The target is a PilZ domain-containing protein from Spirochaetota.

Target sequence, possibly a single domain: MNTQDLRKEYRIPANELPPEYTRFTILLGHEHEAEVQTADLSLGGFGFITDRTLDDFIQGSRLVLYPLGRDQPLYGIVVHAATTDKGTRVGVQLQELGGYQEYRTAIQKILQHIDRTNQS

Starting nanobody, numbered sequentially along the chain: QVQLQESGGGLVQAGGSLRLSCAASGSTSGIALMGWYRQAPGKEREFVAAIAYSGRRFYADSVKGRFTISRDNAKNTVYLQMNSLKPEDTAVYYCAVFVSVPGGEMYWGQGTQVTVSS

Modelled complex:
Amino acid sequence: MNTQDLRKEYRIPANELPPEYTRFTILLGHEHEAEVQTADLSLGGFGFITDRTLDDFIQGSRLVLYPLGRDQPLYGIVVHAATTDKGTRVGVQLQELGGYQEYRTAIQKILQHIDRTNQS
Amino acid sequence: QVQLQESGGGLVQAGGSLRLSCAASGSTSGIALMGWYRQAPGKEREFVAAIAYSGRRFYADSVKGRFTISRDNAKNTVYLQMNSLKPEDTAVYYCAVFVSVPGGEMYWGQGTQVTVSS
């Protein structure tokens, strides 16, 4: 299906994000944390790049993640993962749990600055 | 596959304290976070606090400085010390655990009532 309605979910690239959203920590198993590089964010999604292998990011599995300097966890579901020349690219759909409402508010503020430029 | 047993709720006067406990049993080896949510009548369930296996703690802004989360990893038990309680803290408090990989799941307790009278 080719949908061209990009207004449904605008993704903010990492270079337009405040510093606290350019890196995230993800929780792997019960003992391990890893830092990942943000690729982009939206109201409902989080995309990142990592040097971890594709096998760690099974579609449908859940992740706990939190941005640098934030005190509330986010919960996400892996919706895709693929190997690229920059590493493993992972897309995550965020759930309405943990700190999601605070996250949504922060992203809405960033989007308000961007909306005046004609793309949503 | 994870069972949660909550305790410690009750009725308390404003300014008072309560301590909640939640013990996890079953397949506990993959638990990444243990924590608490709460739901007041007519409101959405909201995050209160969580603690990672590593000891990293998370708090909602509304409870920072008043609530302290801790865990005993040997007992797979999480505690919420609630001090300086206010009537707006009145809610059903739910223990929650998150198993992150593989095939992550969120598990919920049955809830325990906390009532703070003015």

All structures here are computed, so every effect on binding is a prediction rather than a measurement.

## Mutant 1: L33F, Y53E, Y59T

The nanobody's L33, in CDR1, lies against target L27, V64, P73 and Y75. In CDR2, Y53 touches target H30, and Y59 shares a backbone hydrogen bond with target D71. What happens when all three change?

Result: Predicted affinity decreases sharply, with no reliable pose. Phenylalanine may crowd the leucine's site, or glutamate may be repelled by nearby target E31, but the effects cannot be separated.

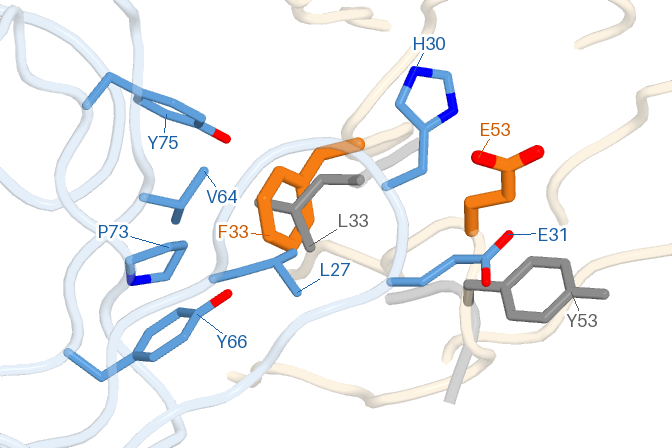
L33F and Y53E near target H30, V64 and Y75, with old side chains gray, new ones orange and target residues blue. These views use one predicted model apiece and draw its polar contacts as dashes; the text follows the consensus of the predictions, so the two can differ.

## Mutant 2: S29G, M106L

The backbone of CDR1's S29 hydrogen-bonds to target H30, while CDR3's M106 rests on target Y75. How do glycine and leucine compare?

Result: The mutant ranks about level with the starting design, which stays the incumbent. G29 makes no stable contact, L106 only grazes target Y75 and L97, and the nanobody's Y59 and W108 lose contacts. These interactions may contribute little.

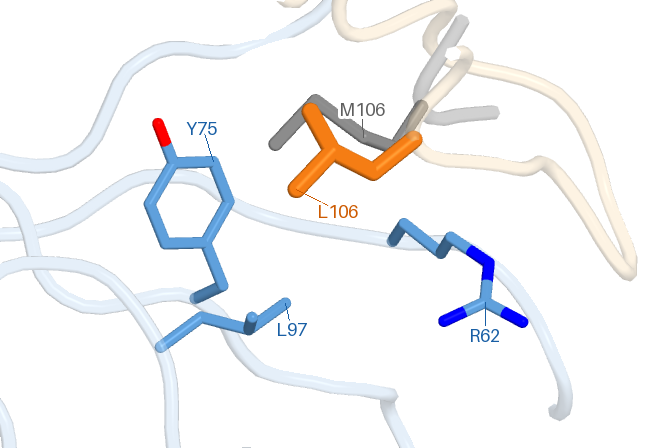
M106L with target R62, Y75 and L97.

## Mutant 3: Y53F

The nanobody's Y53 leans on target H30. What does removing its hydroxyl do?

Result: Predicted affinity is essentially unchanged, and the incumbent stays. F53 touches target H30 and E31, suggesting that the ring suffices without the hydroxyl.

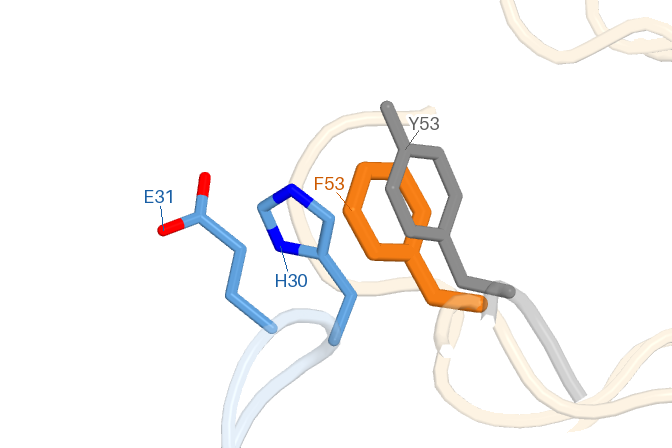
Y53F beside target H30 and E31.

## Mutant 4: G104W

G104, in CDR3, only brushes target R62. How does the largest side chain fare here?

Result: The substitution is predicted to diminish binding. W104 reaches target L27, G29 and R62 and hydrogen-bonds to the R62 backbone. However, the nanobody's Y59, F98 and W108 lose contacts with target D71, L63 and L97, respectively. Accommodating the ring may shift the rest of the interface.

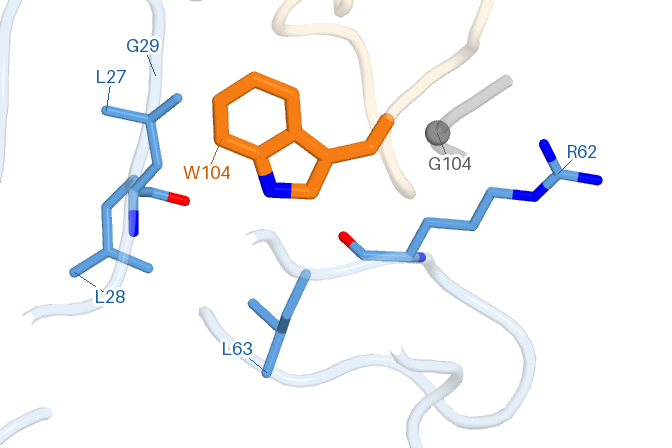
G104W with target L27, G29 and R62.

## Mutant 5: S29Y, A32M, F98R

In CDR1, S29 bonds to target H30 through its backbone, and A32 skims target G29 and H30. CDR3's F98 sits against target R62, L63, V64 and Y75. What follows from two bulkier residues and a positive charge?

Result: The mutant ranks far worse and has no dependable pose. Arginine on a largely hydrophobic patch beside target R62 is a plausible cause, though crowding in CDR1 could contribute.

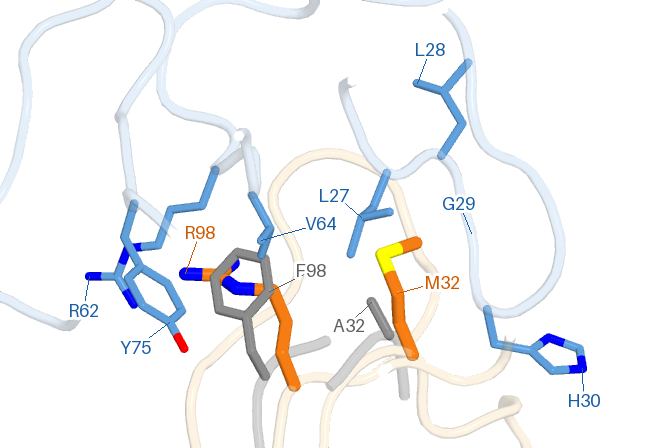
F98R and A32M laid onto the incumbent's pose, near target G29, R62, V64 and Y75.

## Mutant 6: I31T, F98D

CDR1's I31 makes slight contact with target H30, and F98 covers target R62 to V64 and Y75. What do threonine and aspartate do in their place?

Result: A large drop in affinity is predicted, again without a trustworthy pose. Mutants with either charge at nanobody position 98 fare badly, which suggests a need for nonpolar surface, although neither substitution is tested alone.

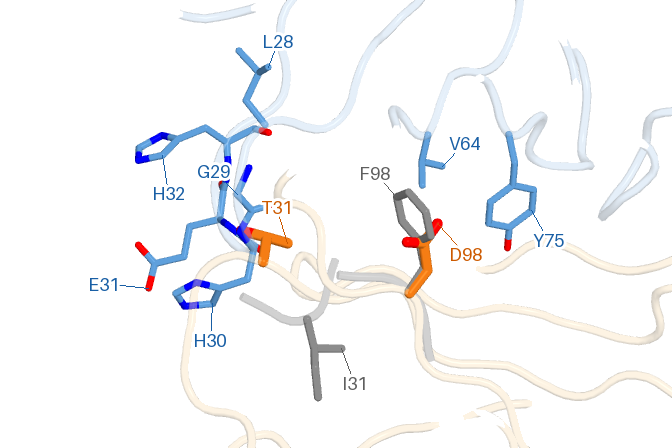
F98D and I31T laid onto the incumbent's pose, near target H30, V64 and Y75.

## Mutant 7: A32V, R56K, G104S

The nanobody's A32 grazes target G29 and H30, and G104 grazes target R62. CDR2's R56 lies against target Y66 and hydrogen-bonds to the backbone of target R70. How do three modest changes add up?

Result: Predicted affinity increases, and all three substitutions enter the new incumbent. V32 nestles against target L27, G29 and V64. K56 keeps target Y66 and forms a salt bridge with target D71. The backbones of S104 and I31 bond to target R62 and H30, respectively, while nanobody W108 leaves target L97. Better packing and charge pairing could both help.

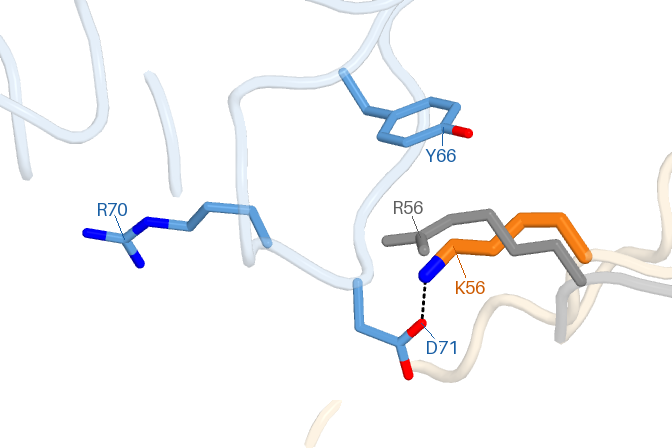
R56K with target Y66, R70 and D71.

## Mutant 8: V32A

The incumbent's V32 contacts target L27, G29 and V64. What happens if it alone returns to alanine?

Result: The reversion comes out behind in the prediction. A32 only skims target G29 and H30. Nanobody I31 loses its bond to target H30, though S100 gains one to the backbone of target G29. Valine therefore contributes in its own right, probably by filling hydrophobic space that alanine cannot reach.

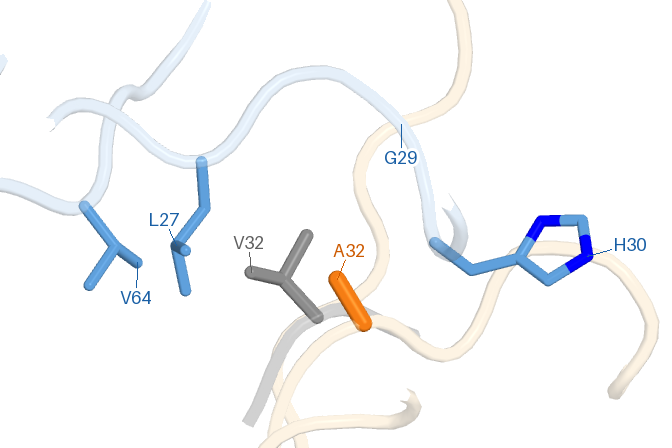
V32A with target L27, G29, H30 and V64.

## Mutant 9: S54R

CDR2's S54 hydrogen-bonds to target E33. How does a long, positive side chain compare?

Result: The mutant ranks better and becomes the incumbent. R54 gives up that bond and lies against target E31, while nanobody I31 now bonds to the backbone of target H30. No salt bridge appears, but arginine may benefit from general attraction to these glutamates.

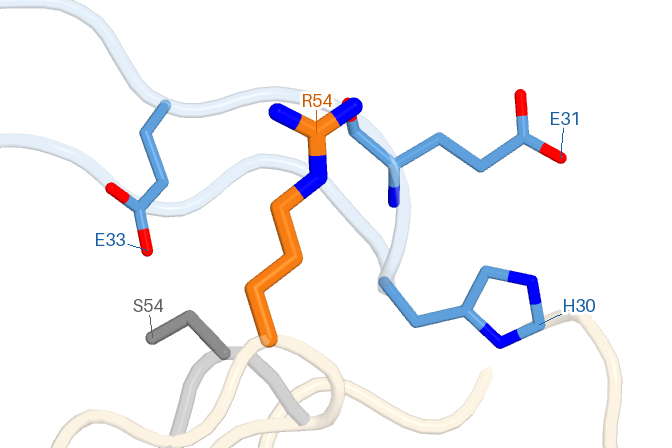
S54R beside target H30, E31 and E33.

## Mutant 10: V32A, G103I, M106L

The nanobody's V32 meets target L27, G29 and V64. In CDR3, G103 brushes target R62, and M106 rests on target Y75. What comes of trimming CDR1 while changing both CDR3 residues?

Result: The combination is predicted to diminish binding greatly. A32 makes only faint contacts, I103 has no stable partner, and L106 touches target L97 instead. Despite some added packing elsewhere, hydrogen bonds to target H30, R62 and Y75 disappear. Losing valine probably contributes, and isoleucine may restrict the loop.

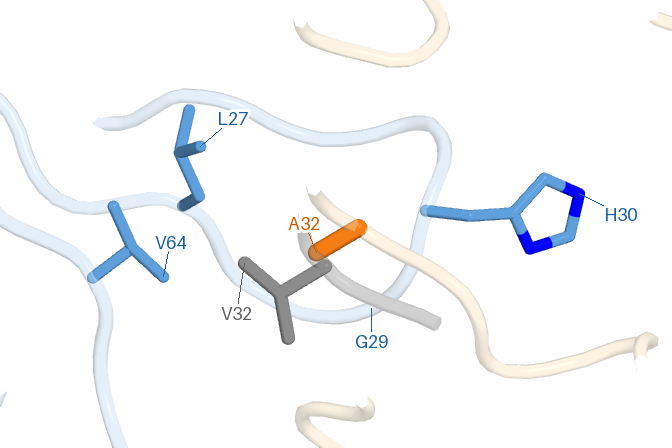
V32A in the triple mutant, with target L27, G29, H30 and V64.

## Mutant 11: S104G, E105K

In CDR3, the S104 backbone bonds to target R62, while E105 has no consistent partner. What do glycine and a charge reversal bring?

Result: Predicted affinity decreases. G104 keeps the backbone bond, and K105 grazes target R62. Nanobody I31 loses its bond to target H30, while W108 regains target L97. Repulsion between lysine and arginine, or a floppier loop, could be responsible.

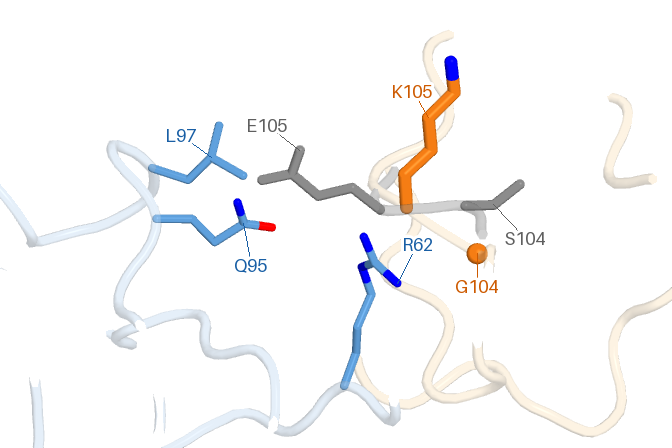
S104G and E105K with target R62, Q95 and L97.

## Mutant 12: V32A

The nanobody's V32 still sits against target L27, G29 and V64. How does alanine fare now that R54 is present?

Result: This time the mutant ranks far worse. A32 contacts only target H30. The nanobody also loses hydrogen bonds from I31 to target H30 and Y37 to target Y75, plus F98's contact with target L63. Valine seems to help seat the wider interface.

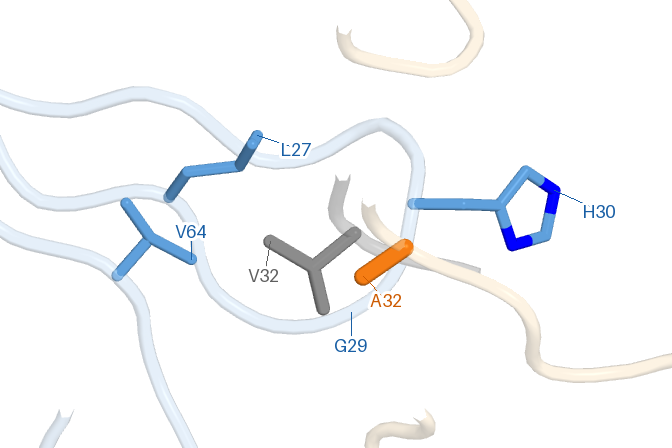
The single substitution V32A, with target L27, G29, H30 and V64.

## Mutant 13: L33F, Y53F, Y59L

The nanobody's L33 touches target V64, P73 and Y75, Y53 touches target H30, and Y59 bonds backbone to backbone with target D71. What do three nonpolar replacements do?

Result: The mutant comes out far behind in the prediction, with no credible pose. Y53F was neutral earlier, so suspicion falls on positions 33 and 59, both also changed in mutant 1. Crowding by F33 would fit both outcomes but is unproven.

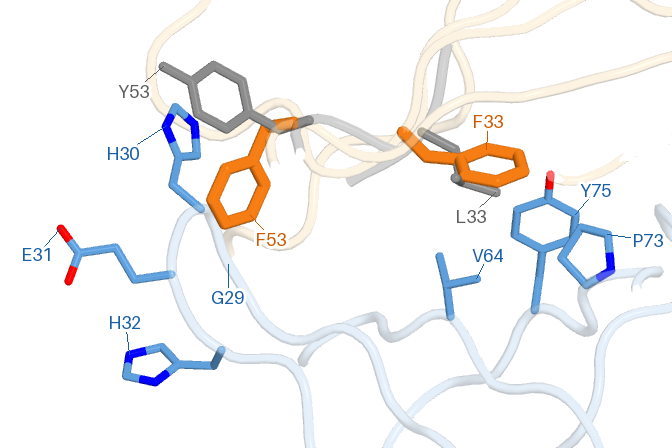
L33F and Y53F near target H30, V64, P73 and Y75.

## Mutant 14: S29N, Y53L, F58Y

The nanobody's S29 skims target H30, and Y53 leans on it. CDR2's F58 lies among target Y66, D71, Q72 and P73. What is the effect of removing one ring and adding a hydroxyl to another?

Result: Predicted affinity decreases steeply, and the pose is uncertain. The hydroxyl may not fit at position 58, or position 53 may need a ring. No contacts are available to settle it.

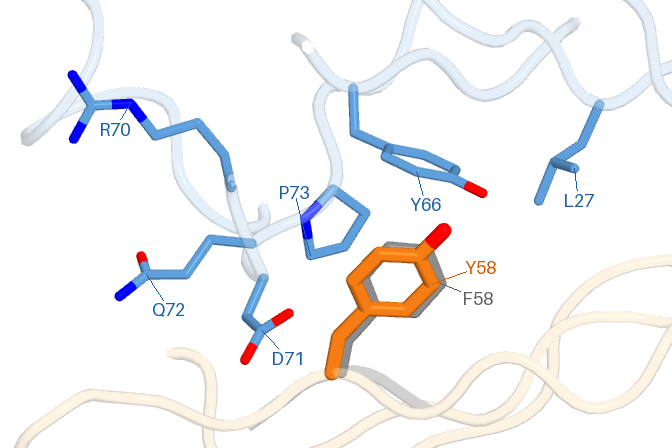
F58Y laid onto the incumbent's pose, among target Y66, D71, Q72 and P73.

## Mutant 15: F98W, S100A

In CDR3, F98 contacts target R62, L63, V64 and Y75, and S100 shares a backbone bond with target R62. How does a larger ring pair with a smaller neighbor?

Result: The pair is predicted to boost binding, giving a new incumbent. W98 retains target R62, V64 and Y75, reaches I77 and Q95, and hydrogen-bonds to the L63 backbone. A100 keeps its backbone bond, while nanobody V32 and M106 gain target L63 and L97, respectively. Tryptophan's broad ring and NH donor offer a likely explanation, though S100A may share the credit.

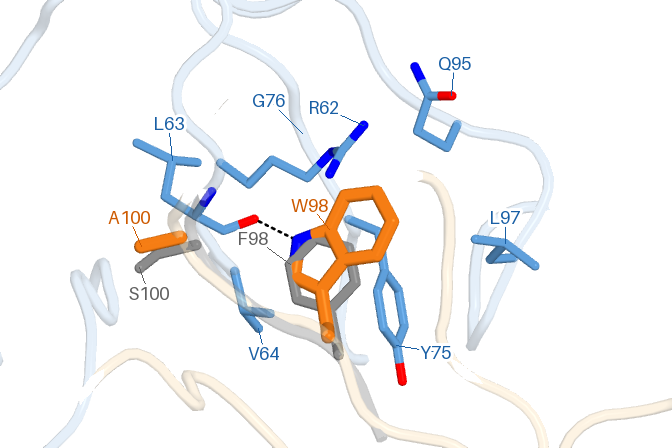
F98W and S100A with target R62, L63, V64, Y75 and Q95.

## Mutant 16: V32A, W98F, G103I

The nanobody's V32 now meets target L27, L63 and V64. W98 spans from target R62 to I77 and Q95, and G103 brushes target G60 and R62. What happens when two side chains shrink and one grows?

Result: The mutant ranks much worse. A32 touches only target H30, F98 holds just target R62 and V64, and I103 finds no lasting contact. CDR3 gains some contacts, but A100 loses its bond to target R62, and P102 leaves target G60 and S61. Thinner packing and a shifted loop probably both matter.

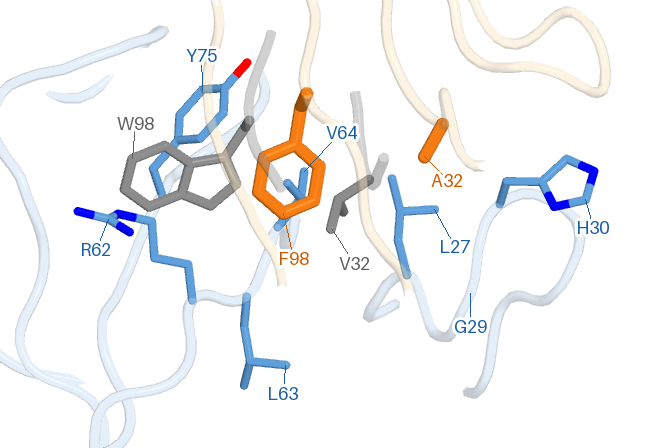
W98F and V32A with target L27, H30, R62, V64 and Y75.

## Mutant 17: A52T, G103I

CDR2's A52 grazes target L27, and CDR3's G103 grazes target G60 and R62. What do branched side chains do at these lightly engaged positions?

Result: A large loss of affinity is predicted. T52 only skims target L27 and E33, and I103 only skims target R62. The salt bridge from nanobody K56 disappears, as do V32's contact with target L63 and W98's with target I77. Either substitution may nudge the nanobody out of position.

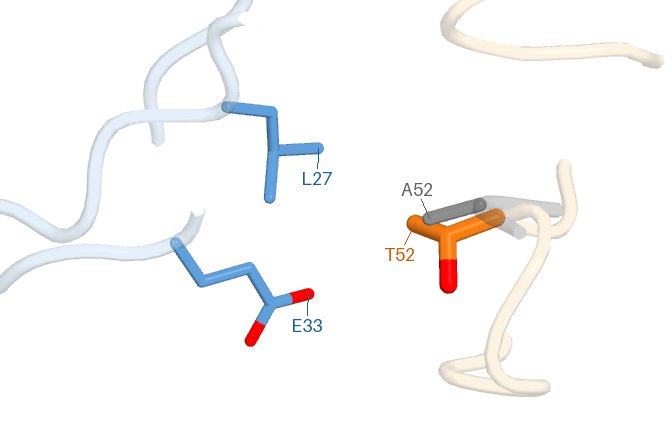
A52T with target L27 and E33.

## Mutant 18: W98F, S104G, M106L

In CDR3, W98 covers the patch around target V64 and Y75 and bonds to target L63. The S104 backbone bonds to target R62, and M106 touches target Y75 and L97. How do three smaller residues compare?

Result: The mutant falls far behind in the prediction. F98 loses target I77, Q95 and the hydrogen bond, G104 keeps its bond, and L106 retains only target L97. Bonds from nanobody Y37 and A100 also vanish, though S29 regains one. Losing tryptophan is a likely contributor, but it is not isolated.

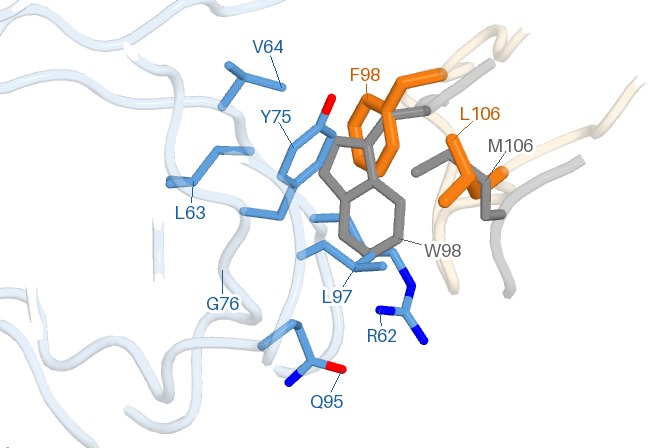
W98F and M106L with target R62, L63, Y75, Q95 and L97.

## What the predictions favor

The best design is mutant 15, carrying A32V, S54R, R56K, F98W, S100A and G104S. It ranks far better than the start, and its interface is modeled with confidence.

Final sequence: QVQLQESGGGLVQAGGSLRLSCAASGSTSGIVLMGWYRQAPGKEREFVAAIAYRGKRFYADSVKGRFTISRDNAKNTVYLQMNSLKPEDTAVYYCAVWVAVPGSEMYWGQGTQVTVSS

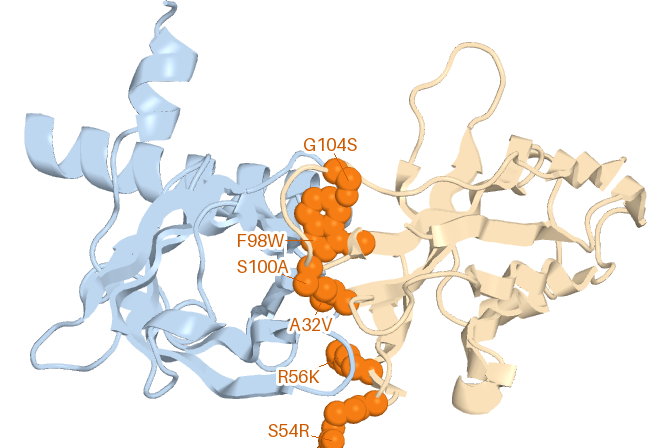
The final complex, with the target pale blue, the nanobody pale orange and side chains that differ from the start as orange spheres.

The predictions favor well-fitted hydrophobic side chains over the target strands carrying L27, L63, V64 and Y75. On the nanobody, that means valine at 32, the best-supported choice, and a large aromatic at 98, with tryptophan in the best design. L33, F47 and F58 extend the packing around target P73, while Y37 hydrogen-bonds to target Y75 and M106 rests against it.

Positive residues appear to suit the acidic edges, with nanobody R54 against target E31 and E33 and K56 paired with target D71. Either tyrosine or phenylalanine serves at 53. CDR3 holds target R62 through the backbones of A100, V101 and S104, and small side chains seem to suit 100, 103 and 104.

The clearest things to avoid are alanine at nanobody position 32 and tryptophan at 104, each predicted to diminish binding alone. Charge at 98, phenylalanine at 33 and isoleucine at 103 also look unfavorable, although they appear only alongside other substitutions.